Substitutions in an antibody Fv directed at a dynein light chain

The target was a dynein light chain from Ochrophyta: MAEESTSEEKEVSRKVCLHRVEVPVAIKDAAILAADAAMDKYSTEKDVATDLKRIFDVAYGGTWHCVVGANYGSSITHQTTSLLFFQLDQAHVLIFCSDTPSKC

The starting binder was an antibody Fv: VH: EVQLQQSGPELEKPGASVKISCKASGYISTRDVFNWVKQSNGKSLEWIGNIILILNSISYNQKFKGRATLTVDKSSSTAYMQLKSLTSEDSAVYYCARLILGPNSPDYWGQGTTLTVSS VL: DIQMTQSPASLSASVGETVTITCRASKNINDYLAWYQQKQGKSPQLLVYNADNLAEGVPSRFSGSGSGTQFSLKINSLQPEDFGSYYCQHFYYGALTFGGGTKLEIK

Predicted structure:
Amino acid sequence: MAEESTSEEKEVSRKVCLHRVEVPVAIKDAAILAADAAMDKYSTEKDVATDLKRIFDVAYGGTWHCVVGANYGSSITHQTTSLLFFQLDQAHVLIFCSDTPSKC
Amino acid sequence: EVQLQQSGPELEKPGASVKISCKASGYISTRDVFNWVKQSNGKSLEWIGNIILILNSISYNQKFKGRATLTVDKSSSTAYMQLKSLTSEDSAVYYCARLILGPNSPDYWGQGTTLTVSS
Amino acid sequence: DIQMTQSPASLSASVGETVTITCRASKNINDYLAWYQQKQGKSPQLLVYNADNLAEGVPSRFSGSGSGTQFSLKINSLQPEDFGSYYCQHFYYGALTFGGGTKLEIK
Repeated sequence: MAEESTSEEKEVSRKVCLHRVEVPVAIKDAAILAADAAMDKYSTEKDVATDLKRIFDVAYGGTWHCVVGANYGSSITHQTTSLLFFQLDQAHVLIFCSDTPSKC
Repeated sequence: EVQLQQSGPELEKPGASVKISCKASGYISTRDVFNWVKQSNGKSLEWIGNIILILNSISYNQKFKGRATLTVDKSSSTAYMQLKSLTSEDSAVYYCARLILGPNSPDYWGQGTTLTVSS
Repeated sequence: DIQMTQSPASLSASVGETVTITCRASKNINDYLAWYQQKQGKSPQLLVYNADNLAEGVPSRFSGSGSGTQFSLKINSLQPEDFGSYYCQHFYYGALTFGGGTKLEIK
């Protein structure tokens, strides 16, 4: 079956800068579009990050994490082919998958 | 408020096909997930499949794979479920459910469509 | 493939009692679990989403808890209108999976 576009044809309005892309291209494209739309809809970086984490958890399973901010350092361990780090304007978006979390 | 309106009851013979519609209010966006669920005898709920628009993906419960076809028409804001090669075991109430991805992730269920398959 | 084991399958309780329904997932599902109420002849109605968030308009006598693989729905001070069936429901990798349901009879 020829796949029709099932979504709005919205272009990303913010400037995109890719830093690390260790996910399939389709996932990268979906994440960037979702992040751009989330930044239009939500006023806090926390809400943007929460939205993106939910999308990844729902879509792919496992335990995903998202950090959104203008300036930060990170040191993380992640599963193979499960890291995406990019910039929309001044906002840095880090998305990655870890092992299933255990109770602390 | 009514968010999802399903098509009316269907009466079919074994071997036939049926296509049930589910019209959503407002625009369909990349945030929408449409699920289809079968309920037999008002008891068990059984997932048929879904369309996840942000991933442009369609998934099916193995039990229904090859018999069920899910589609979405964005211009009419309508999701469809087609089920072919009907048997009496397919007699049930069929629901569509719309999940809108986000921090709150509200979901909505249609009113159900009764399918009766009999000789 | 994730299985949801819901217990008990049926439950009889008096008005004013507190009841607890449980749901166990075969794998970690974080907090992506919902509870639904279904009255006879009606579509399921959302009670709790994300394990412990009450849906709009749901009385505070309902509460959800749990994470990971074990989840509970608690109904405090049972009312006559709480009669019906209850289902836990999870989505994982886009798929919906339901518990077997609990029929709550009030007498």

The site centred on a helical stretch of the target, where the nonpolar Ile55, Val58, Ala59 and Tyr60 lay beside the charged Asp51, Arg54 and Asp57. Binder residues are marked VH or VL and numbered sequentially along each chain; unmarked residues belong to the target. All structures and effects were computed, not measured. Each trial was compared with the reference, the best design so far.

The first trial put valine in place of VL Tyr92, which lay against Gly61. The predicted effect was neutral. Valine only grazed Val58 and Gly61, and the binder shifted, bringing VH Ile54 against Ala34. The ring seemed dispensable in this pose.

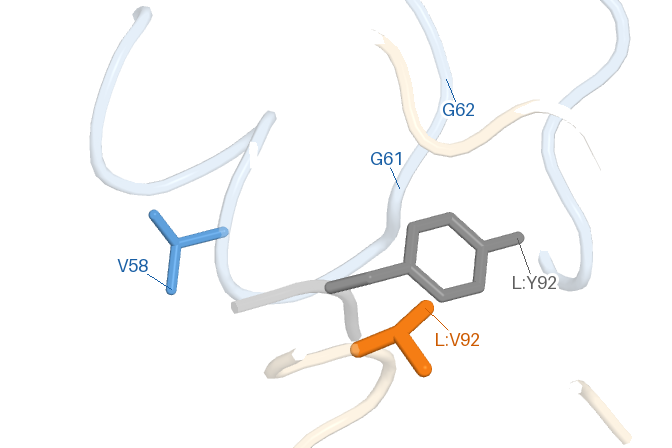
Valine in place of VL Tyr92 near Val58, Gly61 and Gly62, with the old side chain gray, the new one orange and target residues blue. Each close-up shows one of several predicted models, with close polar atoms joined by dashes; a bond that most other predictions lack is treated as absent in the text.

Arginine was next tried in place of VL Tyr32, which rested on Arg54 and Asp57 and hydrogen-bonded to the latter. The prediction was essentially unchanged. In a shifted pose, arginine formed a salt bridge with Asp57 and a hydrogen bond to the Gly62 backbone, apparently an even exchange.

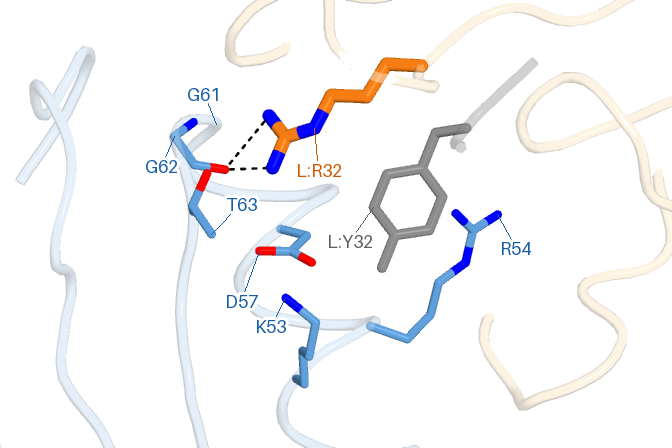
Arginine in place of VL Tyr32, with Arg54, Asp57, Gly61 and Gly62.

The third trial set tyrosine in place of VH Arg31, which paired with Asp51 and lay against Ile55. It came out behind in the prediction. No reliable pose emerged, but losing the positive charge opposite Asp51 was a plausible cause.

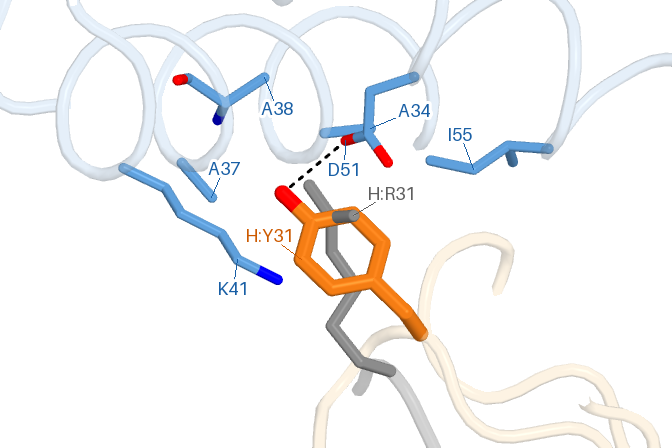
Tyrosine in place of VH Arg31, with Ala34, Asp51 and Ile55.

Tyrosine in place of VH Ile54, a neighbour of Ile55, was predicted to be neutral. The ring reached Ala30, Ile55, Ala59 and Tyr60 and hydrogen-bonded to the Ala30 backbone. A wider spread of contacts thus brought no evident advantage.

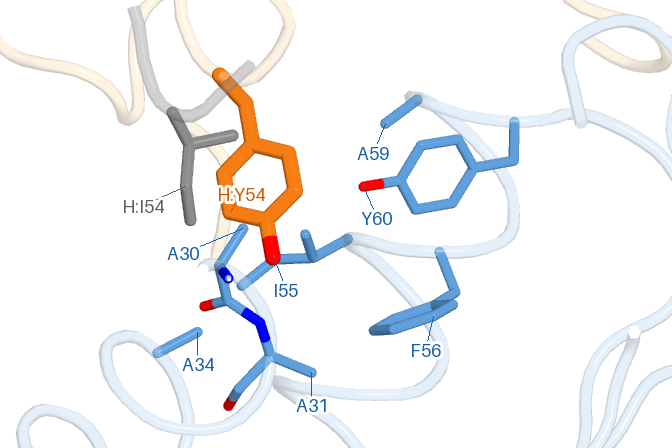
Tyrosine in place of VH Ile54, with Ala30, Ile55, Ala59 and Tyr60.

VH Ser105 touched and hydrogen-bonded to Arg54. With glycine in its place, the design stayed level in the prediction. Glycine made no lasting contact, but the binder moved and VL Tyr92 engaged Asp57 and the Gly62 backbone, perhaps in compensation.

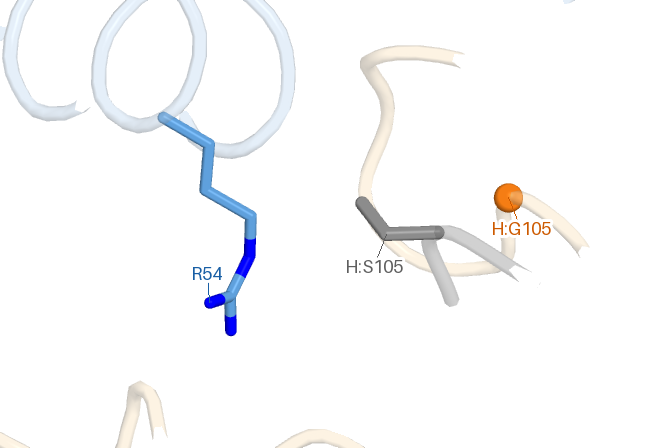
Glycine in place of VH Ser105, with Arg54.

The sixth trial placed glutamate in place of VL Phe91, which covered Val58. This was predicted to destabilize the complex. The pose was too uncertain to interpret, although a carboxylate against valine would be expected to lose its water without gaining a partner.

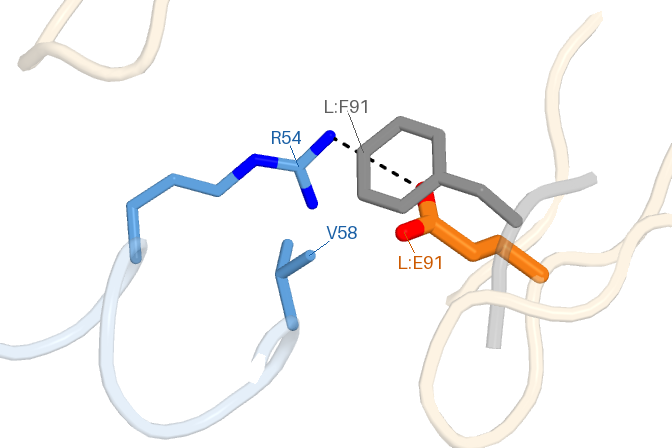
Glutamate in place of VL Phe91, with Arg54 and Val58.

Two substitutions followed together: lysine in place of VH Arg31, the partner of Asp51 and Ile55, and serine in place of VL Ala95, which had no steady contact. The pair made little predicted difference. Lysine kept the salt bridge but left Ile55, serine stayed clear of the target, and a shift again brought VL Tyr92 to Asp57 and Gly62. Set beside the tyrosine result, this suggested that charge mattered at VH position 31.

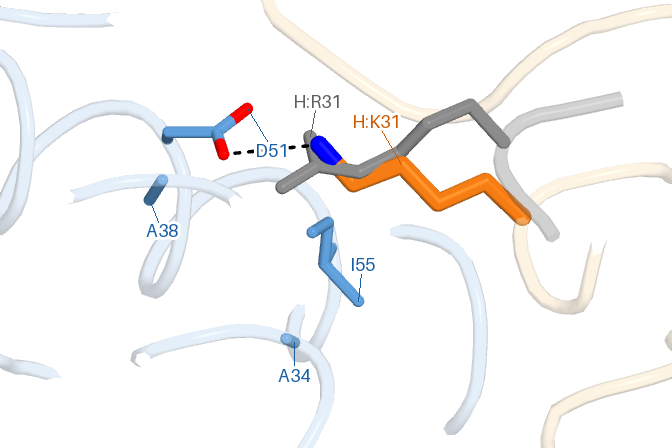
Lysine in place of VH Arg31, with Asp51 and Ile55.

The eighth trial combined alanine in place of VH Leu53, which lacked steady contact, with threonine in place of VL Gly94, which brushed Val58. The variant was predicted to bind more weakly and had no dependable pose. Threonine may have crowded the loop or restricted its backbone, but the two effects could not be separated.

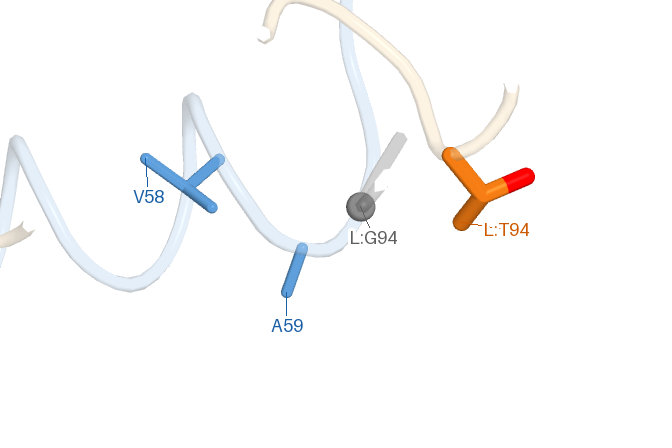
Threonine in place of VL Gly94, laid onto the earlier pose, with Val58 and Ala59.

Phenylalanine in place of the noncontacting VH Leu53 left the prediction about where it was. The ring found no steady partner either, which probably explained the indifference, though VL Tyr92 gained a hydrogen bond to the Gly62 backbone.

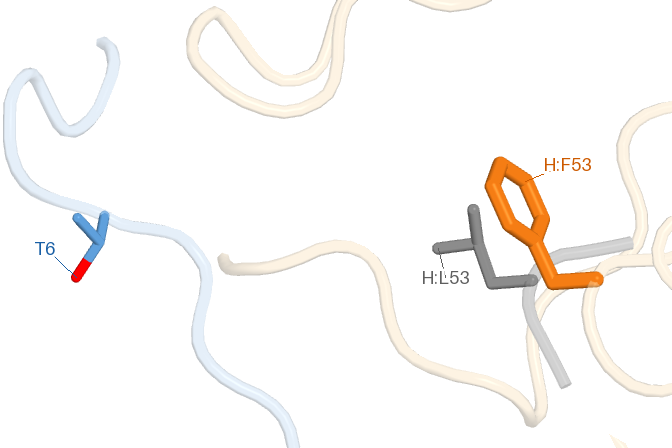
Phenylalanine in place of VH Leu53, with Thr6.

Glutamate was then tried in place of VH Ser105, the hydrogen-bond partner of Arg54. The predicted effect was again neutral. It formed no salt bridge with Arg54 and merely skimmed Lys41 and Tyr42. Like glycine, it suggested that the serine's bond contributed little.

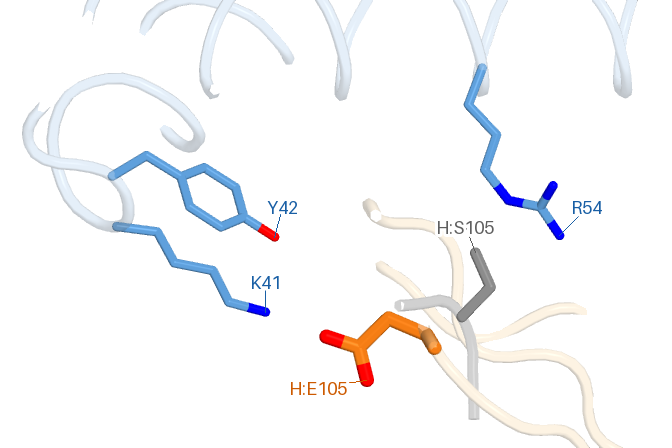
Glutamate in place of VH Ser105, with Lys41, Tyr42 and Arg54.

The eleventh trial put leucine in place of VH Ile54, which still touched Ile55. It came out ahead in the prediction and became the reference. Leucine settled on Ala30 as the binder shifted, and VL Tyr92 bonded to the Gly62 backbone. That bond had also appeared in neutral trials, so the gain more likely reflected how leucine's shape, branched farther from the backbone, fitted the helix.

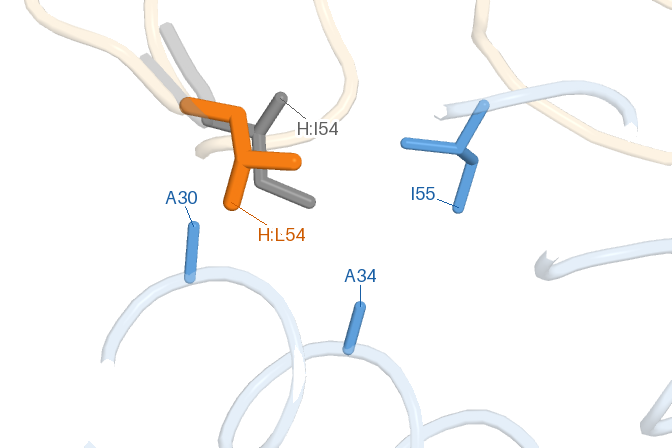
Leucine in place of VH Ile54, with Ala30, Ala34 and Ile55.

Aspartate in place of VL Asn50, which had only glancing contact with Arg54, was predicted to stabilize the complex and was carried forward. It formed a salt bridge with Arg54, the likely source of the benefit. VL Tyr93 also gained hydrogen bonds to the backbone of Val58 and Gly62, while VH Leu101 left Val58.

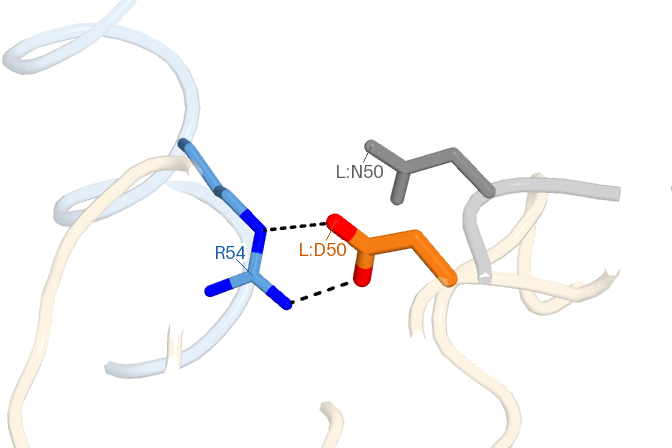
Aspartate in place of VL Asn50, with Arg54.

VH Pro103 lay against Tyr42 and Asp51. With histidine in its place, the predicted effect was negative. Histidine held no steady contact, and interactions made by VH Ser105, VL Tyr92 and VL Tyr93 disappeared. Proline's rigid ring may have held the third VH loop in a shape that supported the wider interface.

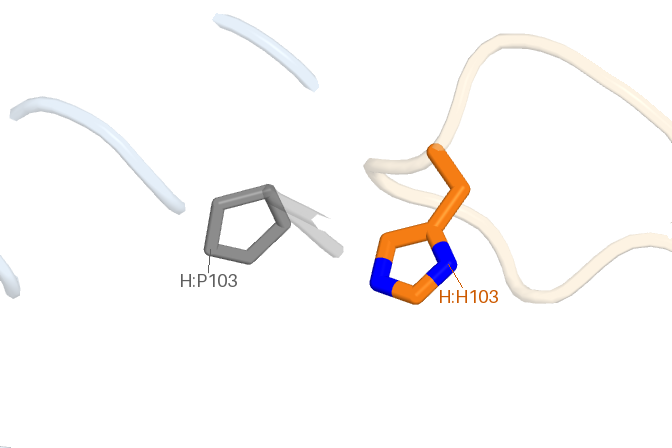
Histidine in place of VH Pro103, with the old binder laid onto the new pose and no target residue close enough to draw.

The next trial repeated histidine in place of VH Pro103 and added lysine in place of VH Arg31, which by then bonded to the Ala34 backbone as well as meeting Asp51 and Ile55. The pair fell far behind in the prediction. Lysine retained only the salt bridge, and histidine just reached Val58. Since histidine alone had cost less, arginine's extra contacts probably mattered in this setting, although lysine had been tolerated earlier.

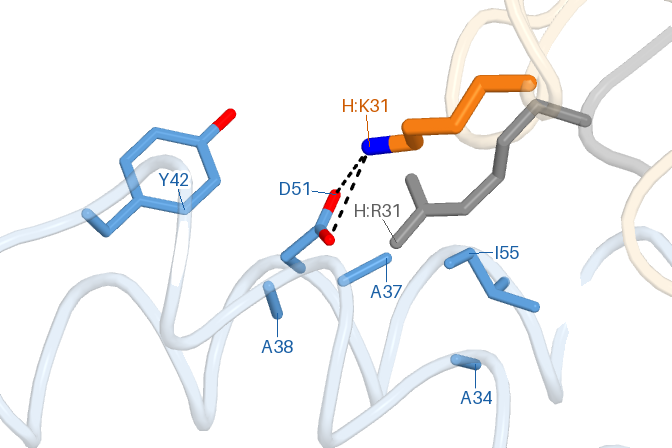
Lysine in place of VH Arg31, with Ala34, Asp51 and Ile55.

The fifteenth trial restored asparagine in place of VL Asp50, the partner of Arg54, and put glycine in place of VL Tyr93, which contacted Val58, Gly61, Gly62 and Ser102. The design was predicted to bind more tightly, and both substitutions were kept. VL Gly93 made backbone-to-backbone hydrogen bonds with Asp57 and Val58. VL Asn50 rested on Arg54, whose salt bridge passed to VL Asp31. VH Thr30 reached Leu33 and VH Leu101 regained Val58, while VH Gly102 and VH Ser105 lost their bonds to Arg54. Glycine plausibly let the loop approach the helix end, though it was never tested alone.

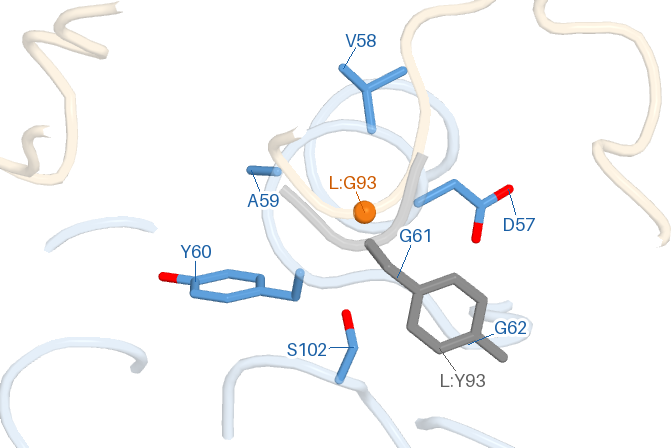
Glycine in place of VL Tyr93, with Asp57, Val58, Gly61, Gly62 and Ser102.

Tyrosine was then put in place of VH Leu54, which sat on Ala30. It was predicted to be strongly deleterious. The ring lay on Ala34 and bonded to its backbone, while VH Arg31 lost Ile55, VH Leu101 lost Val58 and VL Asn50 lost Arg54. Tyrosine had matched isoleucine in the starting design, so its bulk may have become a liability only as the fit changed.

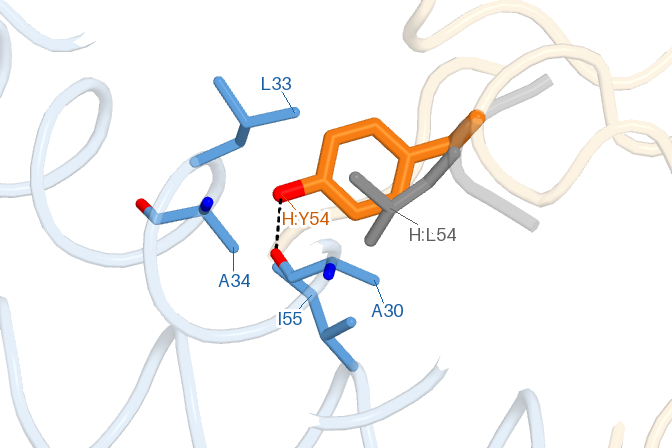
Tyrosine in place of VH Leu54, with Ala30, Leu33, Ala34 and Ile55.

The seventeenth trial paired phenylalanine in place of VH Thr30, which touched Leu33, with isoleucine in place of VH Leu55, which touched Tyr60. The predicted effect was positive, making this the reference. Phenylalanine spanned Leu33 and Ala37, isoleucine covered Ala59 and Tyr60, and VH Ser57 gained a hydrogen bond to Lys103. Broader nonpolar coverage was the likely reason, with the share of each substitution unknown.

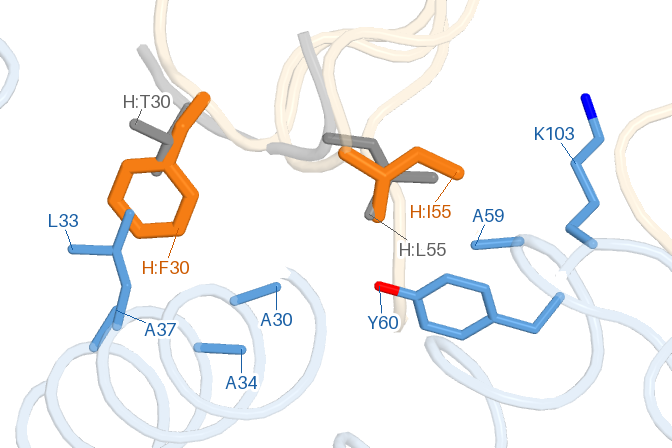
Phenylalanine in place of VH Thr30 and isoleucine in place of VH Leu55, with Leu33, Ala37, Ala59 and Tyr60.

Tyrosine in place of VH Phe30, which lay on Leu33 and Ala37, was combined with arginine in place of VH Ile52, which grazed Ala59. The variant was predicted to bind much more weakly. Tyrosine traded Ala37 for Ala34, and arginine bonded to the Ala59 backbone. The pose shifted, parting VH Arg31 from Ala34 and Ile55, and VH Ile55 from Ala59. Either new polar group might have disturbed this nonpolar surface.

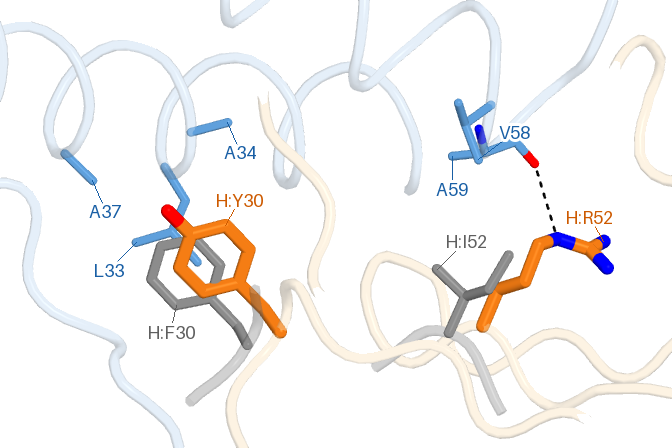
Tyrosine in place of VH Phe30 and arginine in place of VH Ile52, with Leu33, Ala34, Ala37 and Ala59.

The best design came from the seventeenth trial. It differed from the start by VH Phe30, VH Leu54, VH Ile55 and VL Gly93, and came out far ahead of it in the prediction, with a confidently modelled interface.

Its sequence was: VH: EVQLQQSGPELEKPGASVKISCKASGYISFRDVFNWVKQSNGKSLEWIGNIILLINSISYNQKFKGRATLTVDKSSSTAYMQLKSLTSEDSAVYYCARLILGPNSPDYWGQGTTLTVSS VL: DIQMTQSPASLSASVGETVTITCRASKNINDYLAWYQQKQGKSPQLLVYNADNLAEGVPSRFSGSGSGTQFSLKINSLQPEDFGSYYCQHFYGGALTFGGGTKLEIK

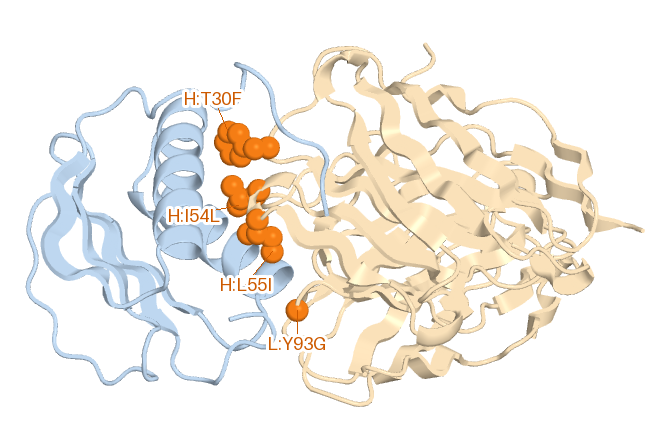
The final complex, with the target pale blue, the binder pale orange and side chains that differ from the start as orange spheres.

The predictions favored well-fitted nonpolar side chains over the target's helices: phenylalanine at VH 30 on Leu33 and Ala37, leucine at VH 54 on Ala30, isoleucine at VH 55 on Ala59 and Tyr60, and VH Leu101 and VL Phe91 on Val58. Around them they favored complementary polar groups, with VH Arg31 opposite Asp51, an aspartate at VL 31 or 50 opposite Arg54, and tyrosine or arginine at VL 32 against Asp57. Glycines at VL 93 and 94 accompanied backbone bonding to the helix end, and proline was preferred to histidine at VH 103. They disfavored removing the charge at VH 31, introducing one at VL 91, replacing VH Leu54 with tyrosine, and adding polar groups at VH 30 and 52 together. A new hydrogen bond was no assurance of predicted gain, particularly when established packing was lost.